Sequence changes in a minibinder for a BLUF domain-containing protein

The target is a BLUF domain-containing protein with this sequence: MLIRLTYASRATNGVSSQLIRDILDSSQRNNPAKGLTGMLCCNAEIFLQVLEGPRAAVNELYTRLADDHRHKDLTILDYAEISARRYANWSMGWAGAKQSNRELFLKYSCSDRFDPFSMHAEQIRGLLLELEDNVSAIKPPLID

The starting design is a minibinder of 79 residues: SESKKDYLLALIGMLFFMIEEAEDGYYSVDEVKKLLKDIAKEMGIDNFELDYDDDDSDEETLEKIRKKAEEFKKKVKGL

The binder's first helix supplies most of the starting interface. It lies against Ser17, Ile20 and Arg21 in a target helix, Trp94 and Gly96 in a target strand, and the target's loop residues Asn43 and Lys98 to Ser100. A binder loop meets the target's Val15 and Ala44, and the second helix returns past the target's Ser17 and Arg21. Every structure here, and every verdict on binding, comes from computation rather than measurement. Each variant carries one new mutation, is built on the running best and is compared with it.

1. What does Asp24Tyr do, trading a small acid for an aromatic ring at the end of the binder's first helix? Prediction: the variant is predicted to bind more tightly. Both side chains rest against the target's Gln99, but the ring plausibly offers a broader surface and is easier to draw out of water. The binder's Tyr26 now reaches Gln99 too, and the backbone of its Leu9 gains a hydrogen bond to the target's Ser136. This variant becomes the running best.

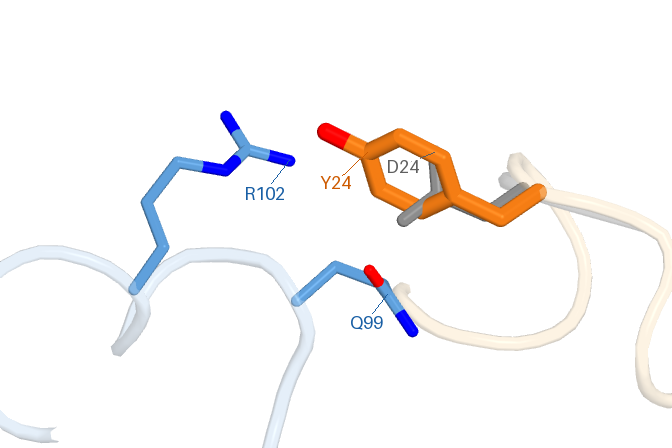
Asp24Tyr beside the target's Gln99 and Arg102, with the old side chain in gray, the new one in orange and target residues in blue. Only one of the repeated predictions is pictured each time, with dashes for its possible hydrogen bonds; a bond that most other predictions lack is treated as absent in the text.

2. What follows from Glu21Arg, a charge reversal one turn back along that helix? Prediction: it is predicted to weaken binding greatly. Glu21 lies against the target's Lys98 and hydrogen-bonds to the backbone of Gln99. The variant cannot be placed reliably on the target, so its contacts are unknown. A long, positive side chain may simply be ill suited to a spot beside a lysine. Glu21 stays.

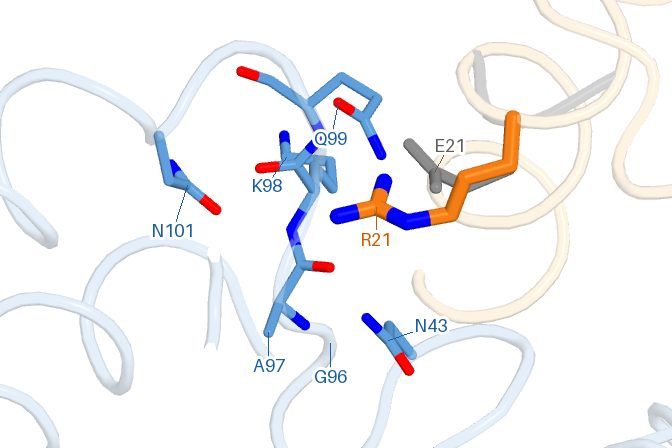
Glu21Arg, overlaid on the earlier design's pose, near the target's Lys98 and Gln99.

3. How does Leu35Gln fare, with an amide replacing a hydrocarbon in the binder's second helix? Prediction: a large drop in affinity is expected. Leucine sits against the target's Ser17, whereas glutamine hydrogen-bonds to it. The binder's Tyr7 picks up the target's Pro141, but Met14 loses touch with Ser17, and the Leu9 and Tyr26 contacts gained in variant 1 disappear. The new bond apparently cannot replace a nonpolar fit, and leucine is kept.

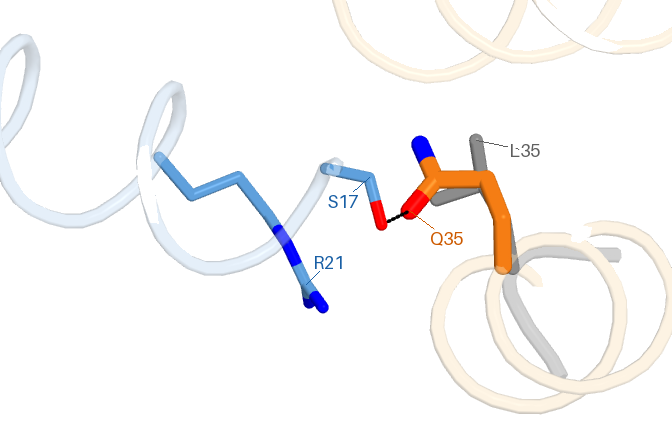
Leu35Gln with the target's Ser17 and Arg21.

4. What happens with Ala10Met, which lengthens a nonpolar side chain in the first helix? Prediction: the mutation is expected to enhance affinity. Alanine reaches only the target's Ile138, while methionine spans both Ile138 and Leu24. Covering more hydrophobic surface is the likely benefit, even though the hydrogen bond from the binder's Leu9 to the target's Ser136 is lost. Met10 joins Tyr24 in the running best.

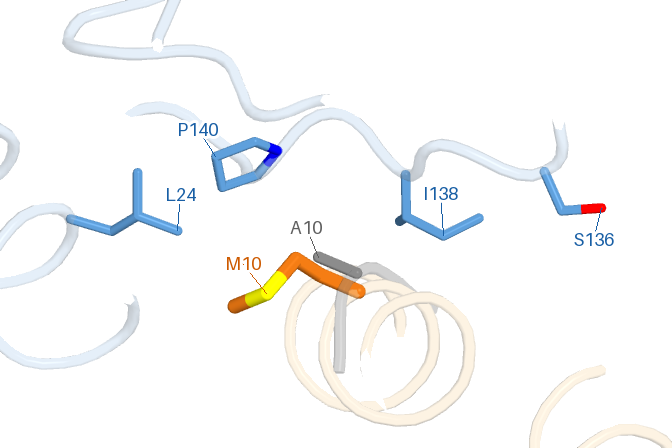
Ala10Met among the target's Leu24, Ser136, Ile138 and Pro140.

5. What is the effect of Glu20Asp, the same charge on a shorter arm of the first helix? Prediction: binding is predicted to be essentially unchanged. Aspartate keeps the contact and salt bridge with the target's Lys98 but gives up the hydrogen bond to Ser100, which suggests that this bond adds little. The running best retains Glu20.

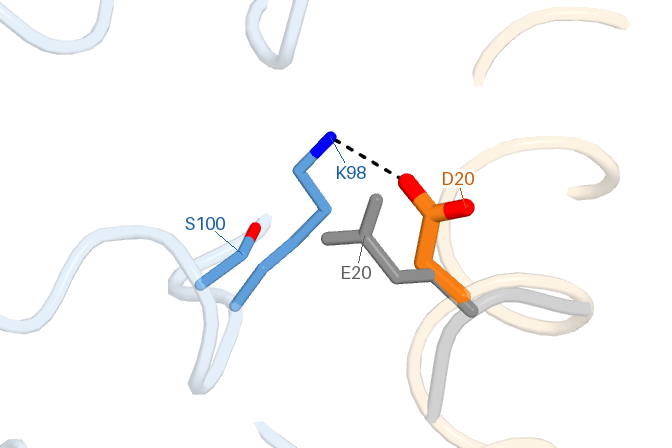
Glu20Asp with the target's Lys98 and Ser100.

6. Where does Met18Ser lead, putting a small hydroxyl side chain in the first helix? Prediction: this variant is predicted to bind more weakly. Methionine leans on the target's Ser17, which serine only grazes, and the binder shifts. Its Glu20 gains hydrogen bonds to the target backbone at Gln99 and Ser100, and its Tyr27 meets the target's Ser16. However, Glu20 loses the Lys98 salt bridge, and Glu21 loses its hold on Lys98 and Gln99. Met18 may help to seat the helix, and it remains.

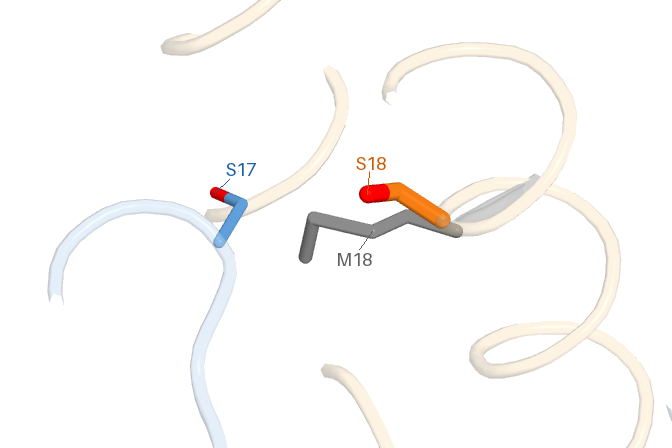
Met18Ser opposite the target's Ser17.

7. What about Leu35Thr, a shorter, branched side chain bearing a hydroxyl? Prediction: it is expected to reduce affinity sharply. Threonine stays against the target's Ser17 and adds a hydrogen bond to it, while the binder's Tyr7 bonds to the target's Asp25. The contacts alone do not explain the loss. Since glutamine fares similarly, the position probably needs leucine's nonpolar bulk, perhaps also to support the binder's own fold. The mutation is dropped.

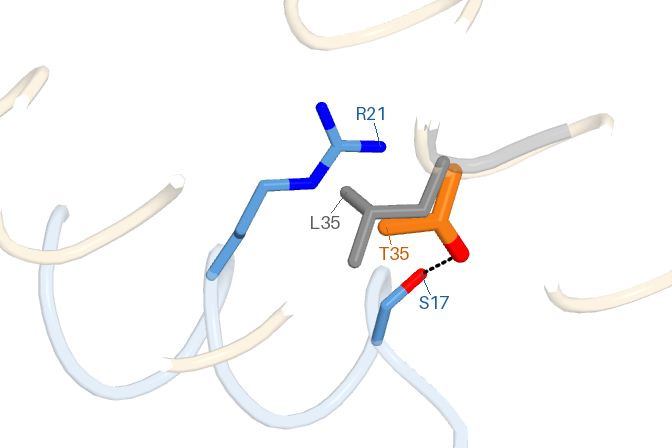
Leu35Thr with the target's Ser17 and Arg21.

8. How does Met18Gln compare, being close to methionine in length but polar at the tip? Prediction: it is predicted to weaken binding. The close fit against the target's Ser17 gives way to a faint touch on Ser16 and Ser17, and the binder's Lys34 comes near the like-charged Arg21 of the target. Length alone does not seem to be enough, so methionine is retained.

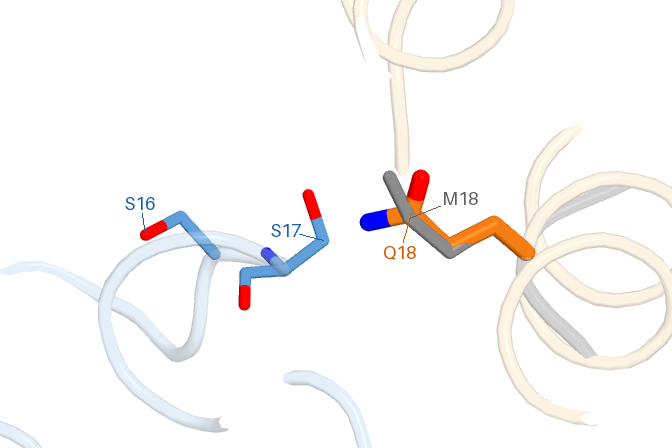
Met18Gln near the target's Ser16 and Ser17.

9. And what of Met18Glu, which brings a negative charge to the same position? Prediction: the variant is predicted to bind far more weakly. Glutamate replaces methionine's nonpolar contact with hydrogen bonds to both the side chain and backbone of the target's Ser17, and the binder's Lys34 again approaches the target's Arg21. All three polar replacements suggest a preference for a nonpolar residue, and stripping water from a charge may cost the most. The running best is unchanged.

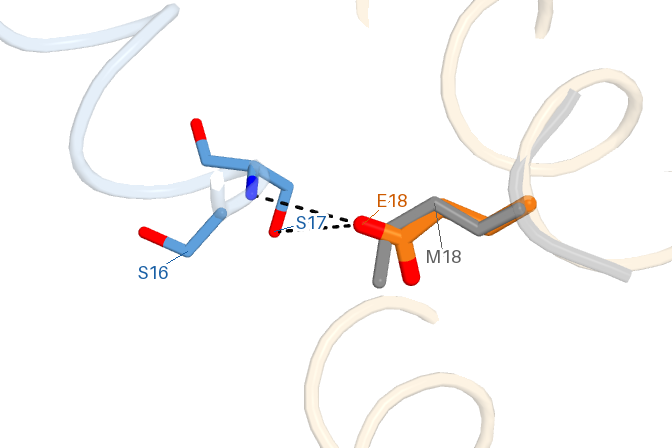
Met18Glu near the target's Ser16 and Ser17.

10. What comes of Asp38Glu, which extends an acid in the second helix by one carbon? Prediction: the mutation is expected to reduce affinity. Aspartate both nestles against the target's Arg21 and forms a salt bridge with it, while glutamate keeps only the salt bridge. The shorter side chain appears to match the spacing better, and Asp38 stays.

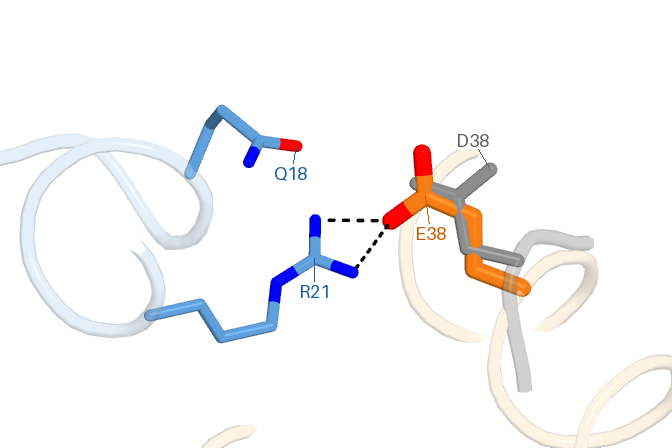
Asp38Glu with the target's Gln18 and Arg21.

11. What does Leu11Asp do, placing an acid in the first helix opposite the target's Arg21? Prediction: weaker binding is predicted. Aspartate touches Arg21, as leucine does, but forms no salt bridge. The binder's Glu42 does gain one with Arg21, and its Tyr7 meets the target's Gln28, yet these do not compensate. Leucine, which is kept, probably suits the hydrocarbon stem of the arginine better.

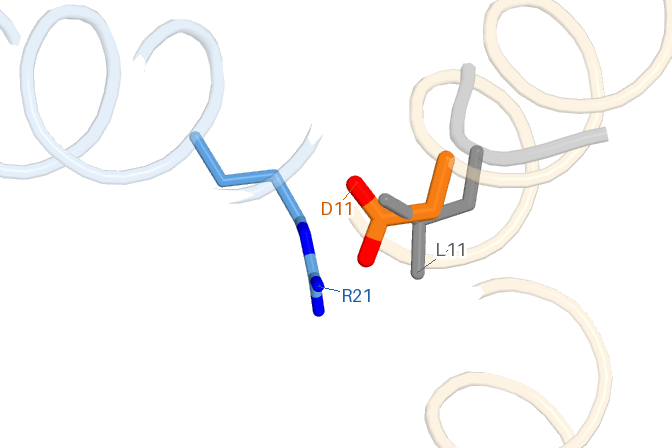
Leu11Asp against the target's Arg21.

12. How does Leu9Ile behave, exchanging one isomer for another in the first helix? Prediction: affinity is expected to stay about the same. Leucine just brushes the target's Ile138, and isoleucine brushes Ile138 and Ser136, while the binder's Lys34 edges toward the target's Arg21. So marginal a contact seems indifferent to where the side chain branches. Leu9 remains.

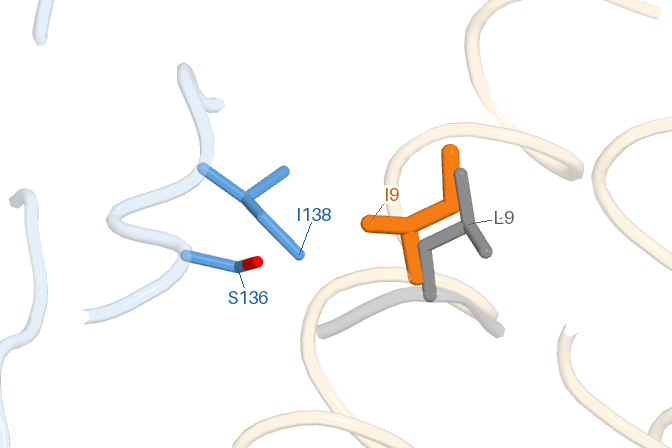
Leu9Ile near the target's Ser136 and Ile138.

13. What results from Gly13Leu, which adds a side chain in the middle of the first helix? Prediction: it is predicted to strengthen binding. Glycine only skims the target's Trp94, Ser136 and Ile138, whereas leucine settles against Asn134, Val135 and Ile138. It likely fills a partly hydrophobic space, and leucine also favors a helix more than glycine does. The binder's Glu2 now meets the target's Gln28 and Trp90 and hydrogen-bonds to the backbone of Ser91. Leu13 enters the running best alongside Met10 and Tyr24.

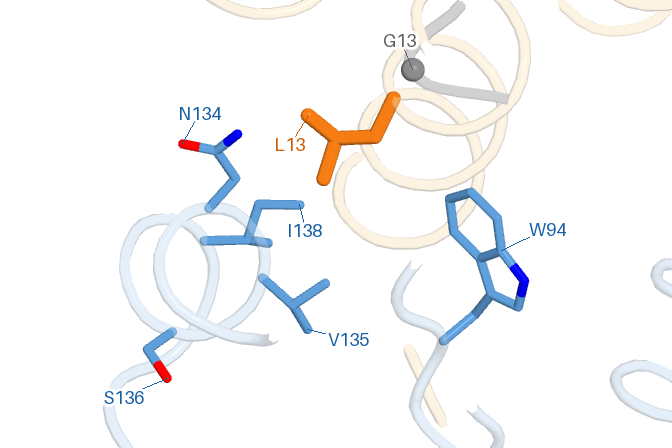
Gly13Leu among the target's Trp94, Asn134, Val135, Ser136 and Ile138.

14. What happens next door with Met14Glu, an acid in place of a thioether? Prediction: binding is predicted to be much weaker. Methionine lies among the target's Ser17, Ile20, Arg21 and Trp94. Glutamate adds a hydrogen bond to Ser17 but loses Arg21, and it leaves a charge against Ile20 and Trp94, which is probably costly. The binder's Leu13 and Glu20 gain contacts with the target's Trp94 and Ser100 respectively, while the new Glu2 contacts vanish. Met14 is kept.

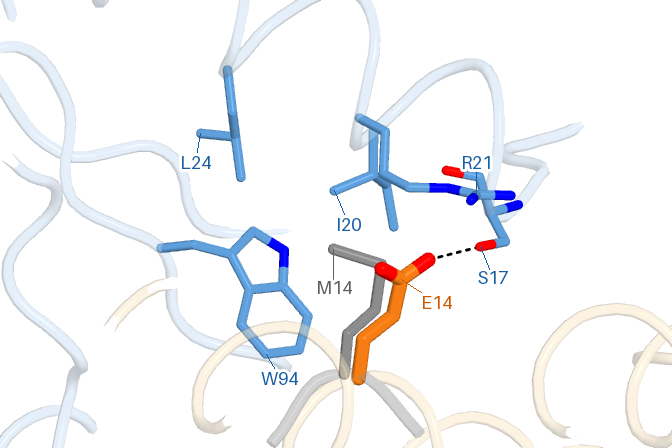
Met14Glu among the target's Ser17, Ile20, Arg21, Leu24 and Trp94.

15. What is the effect of Tyr7Trp, a larger ring near the start of the first helix? Prediction: no clear change in affinity is expected. Tyrosine hydrogen-bonds to the target's Asp25, while tryptophan instead lies against Leu24 and Gln28. The two interactions seem to be of similar worth, and the running best keeps Tyr7.

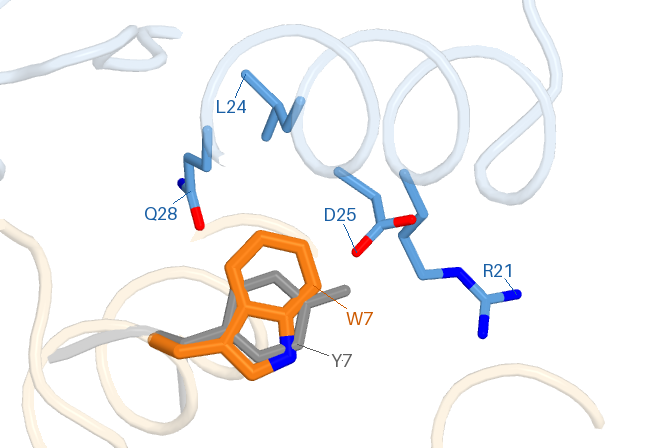
Tyr7Trp near the target's Arg21, Leu24, Asp25 and Gln28.

16. How does Phe17Tyr fare, adding a hydroxyl to a ring in the first helix? Prediction: the variant is predicted to bind more weakly. Phenylalanine fits among the target's Asn43, Trp94, Gly96 and Lys98. Tyrosine loses Asn43 without gaining a hydrogen bond, and the binder's Glu2 also lets go of the target. The site may have neither room nor a partner for the hydroxyl, so Phe17 stays.

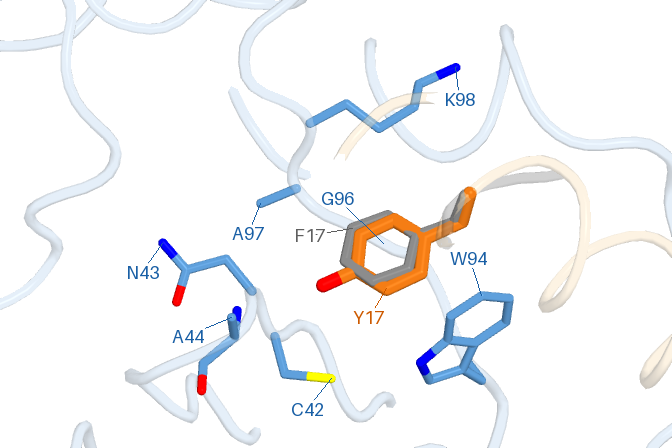
Phe17Tyr among the target's Asn43, Trp94, Gly96 and Lys98.

The best design overall is Ala10Met/Gly13Leu/Asp24Tyr, which is predicted to bind far more tightly than the starting design: SESKKDYLLMLILMLFFMIEEAEYGYYSVDEVKKLLKDIAKEMGIDNFELDYDDDDSDEETLEKIRKKAEEFKKKVKGL

Its interface is modelled with confidence. Here the binder's Met10 rests on the target's Trp90, Gly93 and Trp94, so its partners differ from those in variant 4, and the binder's Asp6 forms a salt bridge with the target's Lys139.

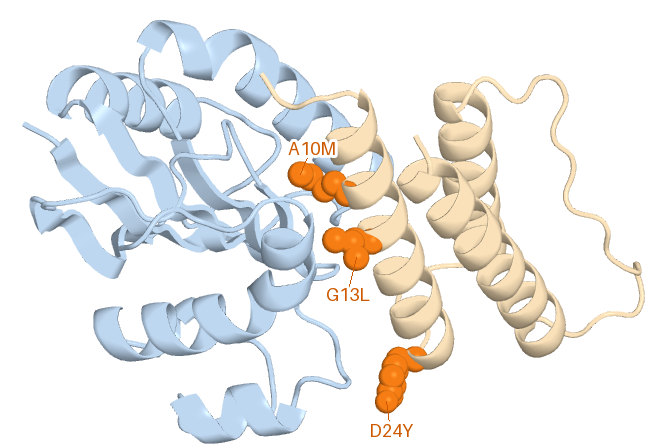
The final complex, with the target in pale blue, the binder in pale orange and the side chains that differ from the start as orange spheres.

What does this target want from a binder? The predictions favor a nonpolar face on the first helix, with Met10, Leu13, Met14 and Phe17 covering the target's surface around Ile20, Trp94, Val135 and Ile138. They also favor nonpolar side chains at binder positions 11, 18 and 35, even though these face the target's polar Ser17 and Arg21. Around this core they prefer a short acid at position 38 for the target's Arg21, glutamate over arginine at 21 beside the target's Lys98, and tyrosine at 24 against the target's Gln99. There is latitude for either acid at position 20, tyrosine or tryptophan at 7, and leucine or isoleucine at 9. The predictions argue against a hydroxyl on the ring at 17, and against giving up nonpolar contact for a hydrogen bond: every substitution that forms a new one to the target's Ser17 is predicted to bind far more weakly.